Designing a minibinder against an enoyl-CoA hydratase/isomerase family protein

How does a small helical protein fit a surface that mixes charged, polar and oily groups? Our site, on an enoyl-CoA hydratase/isomerase family protein from Actinomycetota, spreads arginines, lysines, hydroxyl groups and hydrophobic side chains across loops and helices. Covering it displaces water, and any polar group buried in the process needs a new partner.

The target sequence is: MSDLELVISDGIARLIINRPSRKNALSSEMWAEIPRLLKEASGVRALAVQSATAGVFSAGADINEYRENAGNSEWGFESQARIGRAFSALRAFEAPTFALVDGPCFGGGAGIASACDFRIATESATFAITPTKLGMLYPYEEMVHLVDLVGVTVAKRILYSGATFTASWALRVGFVDDVVADADLYKSFDARIADLAVVSAAAVRNTKKMFARITSGVRVEDEIARLAIVEALESADHLEGLNAFLERRQAKFSD

We start from this 89-residue minibinder: GDNEEDAEEIAAELEQYIPQAVSDIVEMERDSLDGDDDDDDVEAALASAAEIYERQALDYIADIVEVKISGDDEDELDSLLLQFMIIYV

Every structure here is modelled, and every effect on binding comes from a calculation rather than an experiment. Changes are always in the binder, and each variant is compared with the parent sequence, the best design up to that point.

We begin with valine in place of Asp31, glutamate in place of Asp34, lysine in place of Gln56 and arginine in place of Asp75. Predicted binding is greatly reduced. No reliable complex emerges, so we can only infer why. Asp31's salt bridge to the target's Arg157 and Gln56's hydrogen bonds may be missed, and added positive charge may suit this basic site poorly.

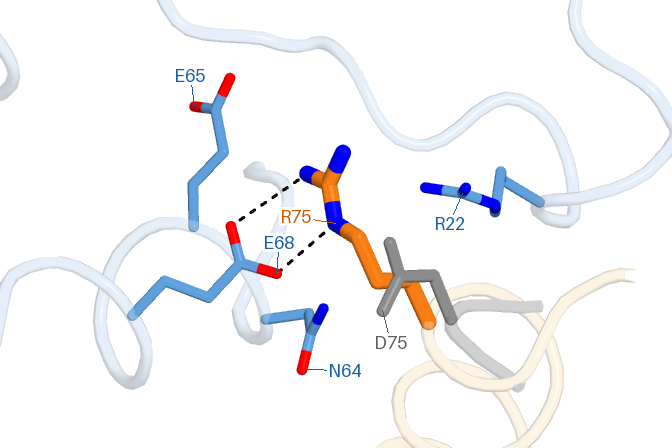
Arginine in place of Asp75, with the old side chain gray, the new one orange, and target residues Arg22, Asn64, Glu65 and Glu68 blue. Dashes in these pictures mark polar contacts in a single prediction; the text counts only contacts that most of the models share.

Next come glutamate in place of Asp75 and methionine in place of Leu80. This variant underperforms in silico. Glutamate leaves a negative charge beside the target's Glu68, while methionine gives up leucine's contact with the target's Lys23. The pair seems to sacrifice packing without relieving repulsion.

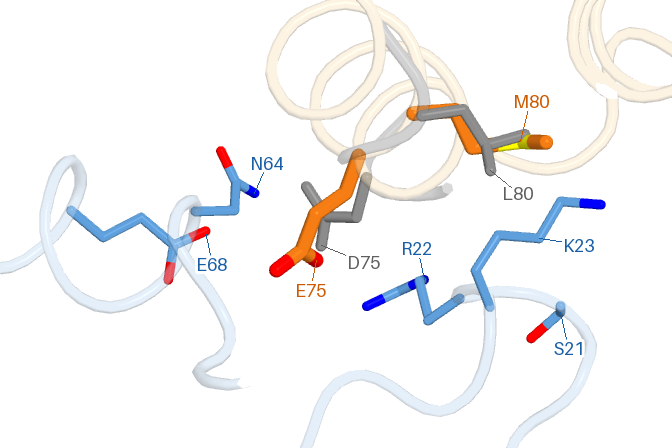
Glutamate in place of Asp75 and methionine in place of Leu80, with target residues Arg22, Lys23 and Glu68.

Now take phenylalanine in place of Leu33, glutamine in place of Ser48, glutamate in place of Asp78 and leucine in place of Ser79. Predicted binding is greatly improved. Where the old side chains only grazed the target, Phe33 rests against its Arg172, and Leu79 against its Arg22 and Asn64. Glu78 preserves the salt bridge to target Arg67, and Gln48 makes little contact. Arginine offers a flat face and a hydrocarbon stalk, so added packing is a plausible explanation, though no change is isolated. All four enter the parent sequence.

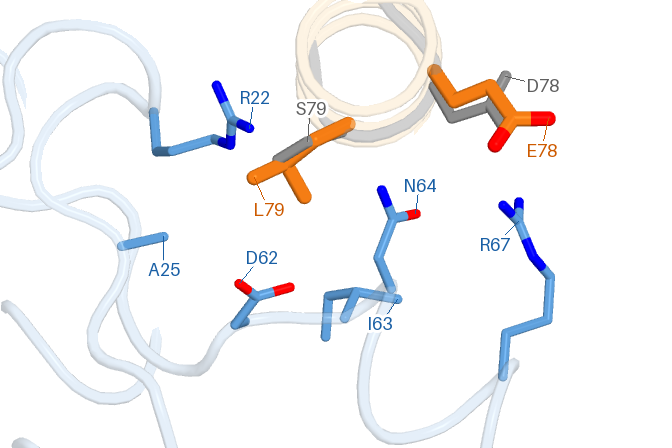
Leucine in place of Ser79 and glutamate in place of Asp78, with target residues Arg22, Asn64 and Arg67.

With histidine in place of Gln56, predicted binding is reduced. Both side chains lie against the target's Pro104 and Thr126, and both hydrogen-bond to that threonine and the backbone of target Ser124. The contacts do not explain the loss.

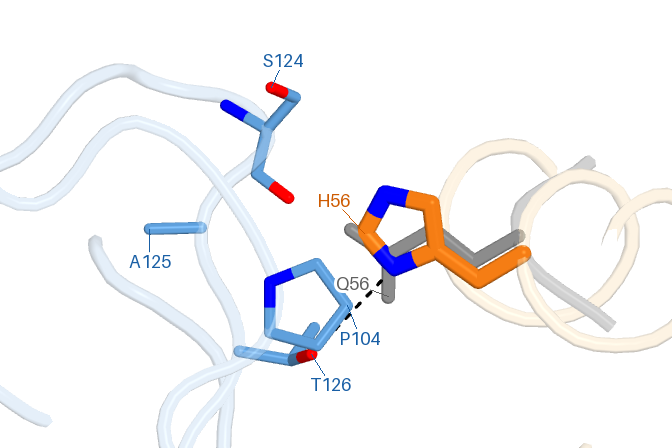
Histidine in place of Gln56, with target residues Pro104, Ser124 and Thr126.

The next variant carries tyrosine in place of Asp63, tryptophan in place of Asp73, serine in place of Glu76 and glutamine in place of Ile86. It underperforms badly in silico, and the binder's placement becomes uncertain. The acids had paired with the target's Lys23 and Arg22, and Ile86 had nestled against its Thr130 and Leu134. Either kind of loss could contribute.

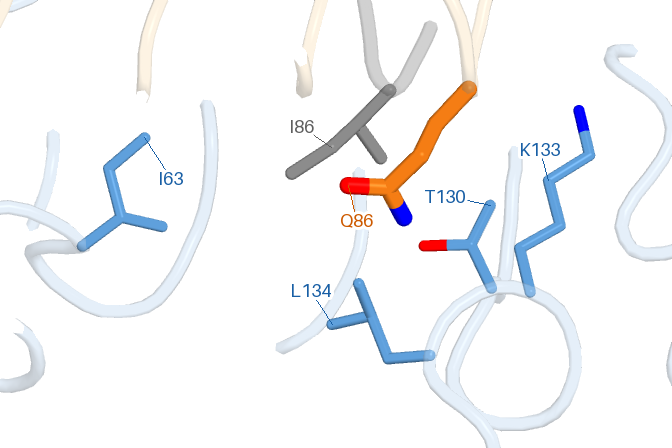
Glutamine in place of Ile86, with target residues Ile63, Thr130, Lys133 and Leu134.

What about alanine in place of Ile86, alone? Predicted binding is reduced. Alanine merely brushes the target, losing the packing against its Thr130 and Leu134 and the main-chain hydrogen bond to its Lys133. This suggests that hydrophobic bulk both covers the patch and helps seat the binder's backbone.

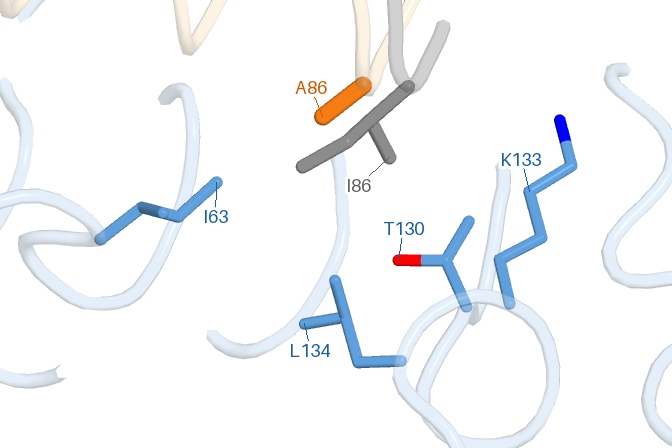
Alanine in place of Ile86, with target residues Ile63, Thr130, Lys133 and Leu134.

Histidine in place of Gln83 underperforms in silico. In the parent sequence, glutamine hydrogen-bonds to the backbone of the target's Arg22 and lies against its Lys23 and Ala59. Histidine trades target Lys23 for target Ile63 and loses the hydrogen bond, perhaps because its ring cannot match the amide's reach.

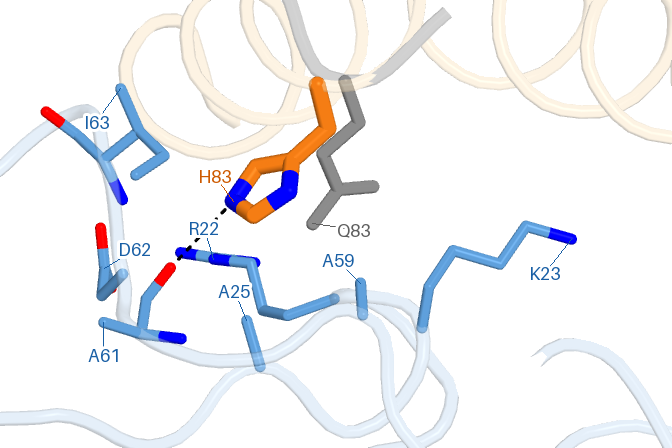
Histidine in place of Gln83, with target residues Arg22, Lys23, Ala59 and Ile63.

With glycine in place of Ser32, at the end of the first helix, predicted binding is improved. Serine had leaned on the target's Trp169, whereas glycine makes a backbone hydrogen bond to its Arg172. Glycine's conformational freedom may let the chain turn toward that partner. This change is carried forward.

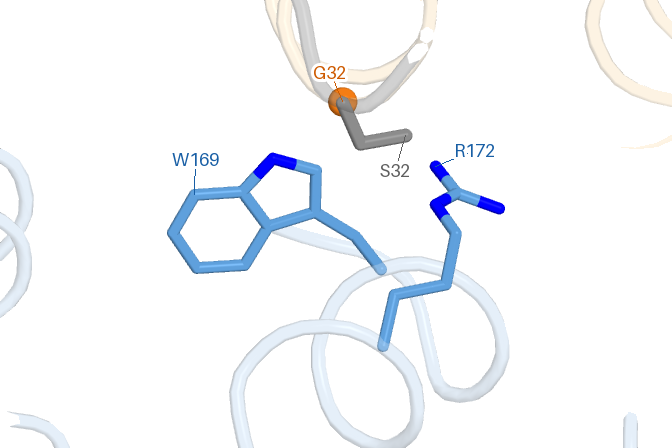
Glycine in place of Ser32, with target residues Trp169 and Arg172.

Now consider isoleucine in place of Met28 and glutamine in place of Phe33. Predicted binding is sharply reduced. Methionine had spanned the target's Arg157, Phe165 and Trp169; the shorter, branched isoleucine reaches only the tryptophan and loses the backbone hydrogen bond to it. Glutamine only skims target Arg172. Both changes thin the packing, so they may share the cost.

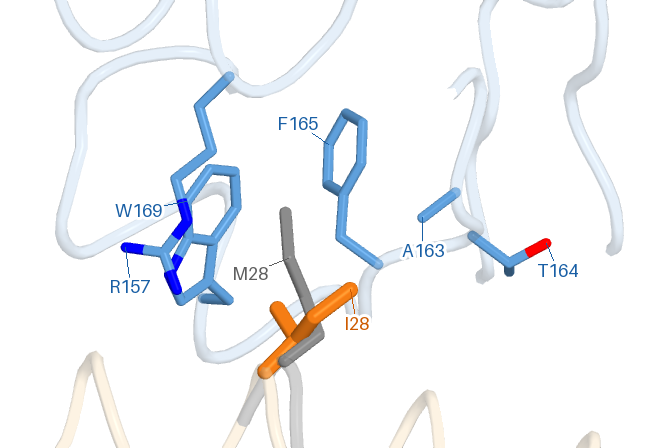
Isoleucine in place of Met28, with target residues Arg157, Phe165 and Trp169.

Another variant combines leucine in place of Ile52, threonine in place of Arg55, leucine in place of Gln56 and histidine in place of Glu76. It underperforms in silico. Position 52 keeps its contact with target Ser124, and position 55 had little to lose. Leu56 cannot supply glutamine's hydrogen bonds, while His76 exchanges a salt bridge for hydrogen bonds to the target's Ser21 and Arg22. The polar loss at 56 is a reasonable suspect.

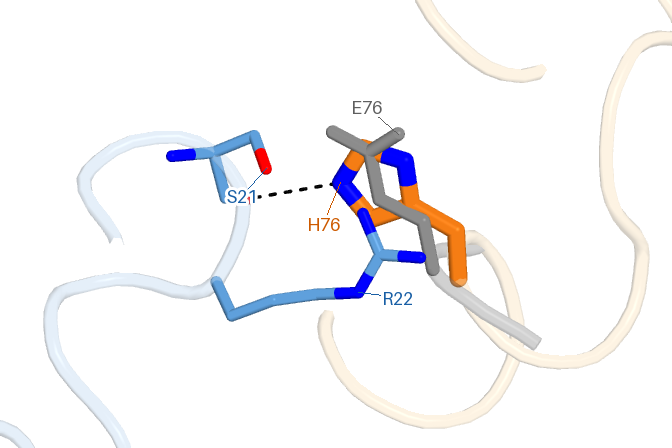
Histidine in place of Glu76, with target residues Ser21 and Arg22.

With methionine in place of Glu29, asparagine in place of Asp31, aspartate in place of Glu76 and glycine in place of Leu82, predicted binding is greatly reduced. There is no trustworthy bound structure to inspect. Glu29 had hydrogen-bonded to the target's Thr166 and Ser168 and paired with its Arg172, which a methionine side chain cannot do. Glycine may also loosen the third helix.

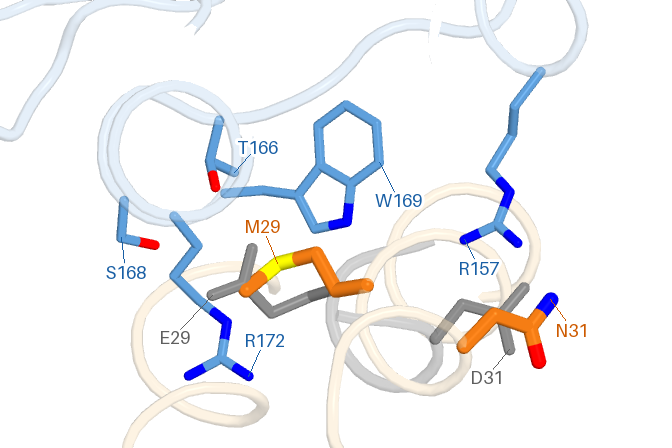
Methionine in place of Glu29 and asparagine in place of Asp31, with target residues Arg157, Thr166, Ser168 and Arg172.

Next we have glutamine in place of Glu76 and valine in place of Ile87. The pair outperforms the parent sequence in silico. Gln76 gives up the salt bridge to target Arg22 but hydrogen-bonds to the backbone of target Ser21. Meanwhile, the binder's Asp75 picks up that arginine and adds a hydrogen bond to target Asn64. Val87 stays against the target's Phe106 and gains a backbone hydrogen bond to its Lys133. The benefit may lie in this rearranged network, and both changes are kept.

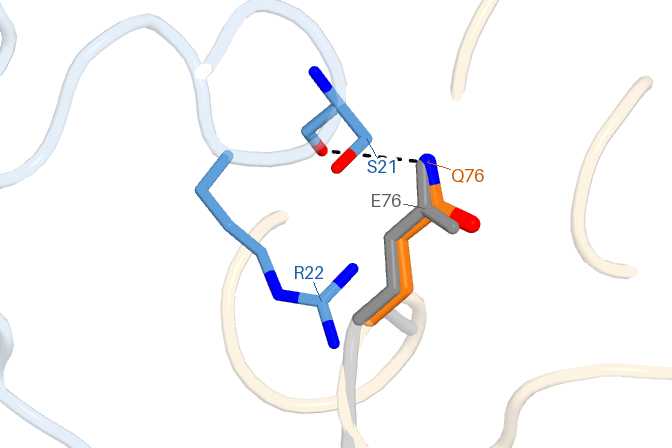
Glutamine in place of Glu76, with target residues Ser21 and Arg22.

Take leucine in place of Ile25, aspartate in place of Tyr53, methionine in place of Leu79 and isoleucine in place of Val87. Predicted binding is reduced. Leu25 loses the target's Phe165, and Asp53 lacks tyrosine's packing and hydrogen bond at its Thr164. These losses may outweigh Met79's added contact with target Asp62. Ile87 retains the backbone hydrogen bond, so that bond does not require valine.

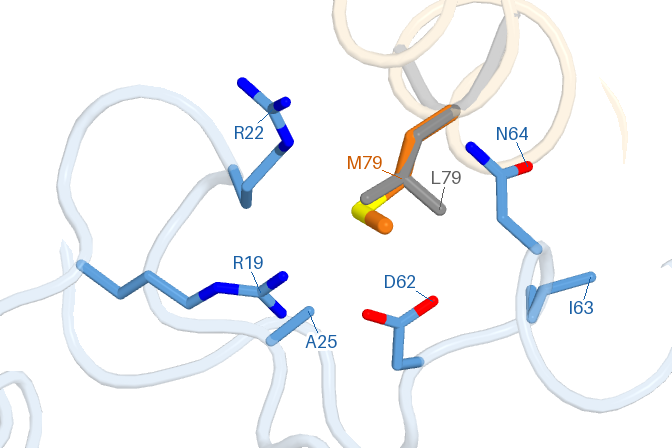
Methionine in place of Leu79, with target residues Arg22, Asp62 and Asn64.

A variant with glutamate in place of Phe33, serine in place of Ala49, glutamine in place of Tyr60 and aspartate in place of Glu78 underperforms by a wide margin in silico. Glu33 forms a salt bridge to target Arg172, but the ring's packing and Gly32's hydrogen bond there disappear. Gln60 loses tyrosine's contact with target Lys23, while positions 49 and 78 behave much as before. A new charge pair apparently cannot offset the combined losses.

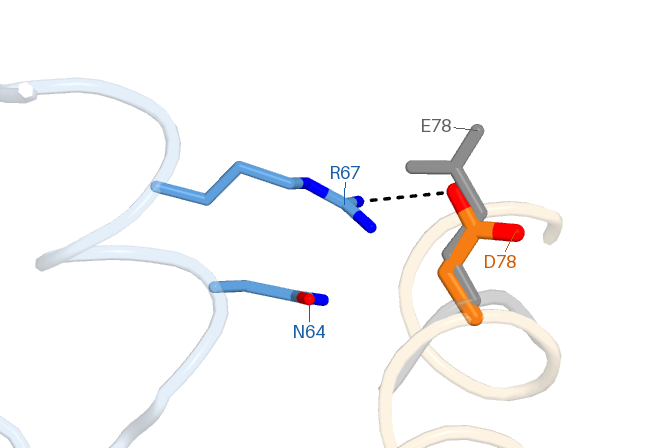
Aspartate in place of Glu78, with target residues Asn64 and Arg67.

Histidine in place of Gln56 returns, now with serine in place of Asp63, and predicted binding is reduced. Histidine again preserves glutamine's contacts. Serine turns the salt bridge to target Lys23 into a hydrogen bond, and the binder's Val87 loses its backbone bond. Since histidine was unfavorable alone, we cannot assign the loss to serine.

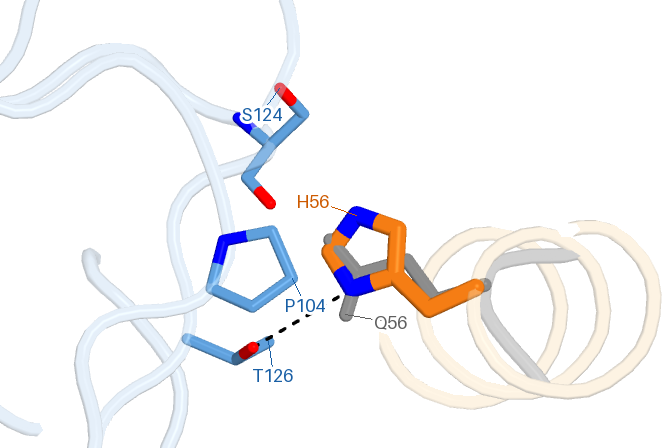
Histidine in place of Gln56, beside target residues Pro104, Ser124 and Thr126.

The best design overall therefore carries Gly32, Phe33, Gln48, Gln76, Glu78, Leu79 and Val87. It far outperforms the starting design in silico, and its interface is modelled with confidence.

Its sequence is: GDNEEDAEEIAAELEQYIPQAVSDIVEMERDGFDGDDDDDDVEAALAQAAEIYERQALDYIADIVEVKISGDDEDQLELLLLQFMIVYV

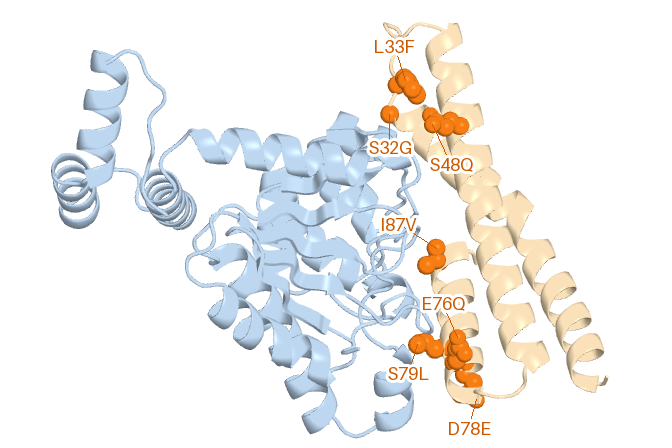
The whole final complex, with the target pale blue, the binder pale orange and side chains that differ from the start as orange spheres.

So what does this target want? Along the binder's first helix, the predictions favor hydrophobic side chains at 25 and 28 that reach the target's Phe165, and an acid at 29 beside its Thr166, Ser168 and Arg172. Glycine at 32 and an aromatic ring at 33 complete the contact with that arginine. On the second helix, they favor tyrosines at 53 and 60, glutamine at 56, and an acid at 63 facing target Lys23.

In and around the third helix, they favor acids at 73, 75 and 78 for the target's Arg22 and Arg67, leucines at 79 and 80 against its Arg22 and Lys23, and glutamines at 76 and 83 that reach its backbone. Branched hydrophobic residues at 86 and 87 cover the target's Leu134 and Phe106.

The evidence is most direct at 32, 56, 83 and 86, each changed alone; the rest depends on grouped changes and modelled contacts. The predictions argue against histidine at 56 or 83, against shrinking 86, and against removing several interface acids at once. They also caution against trading packing for charge: this site's arginines and lysines appear to be best met with both acidic partners and nonpolar surface.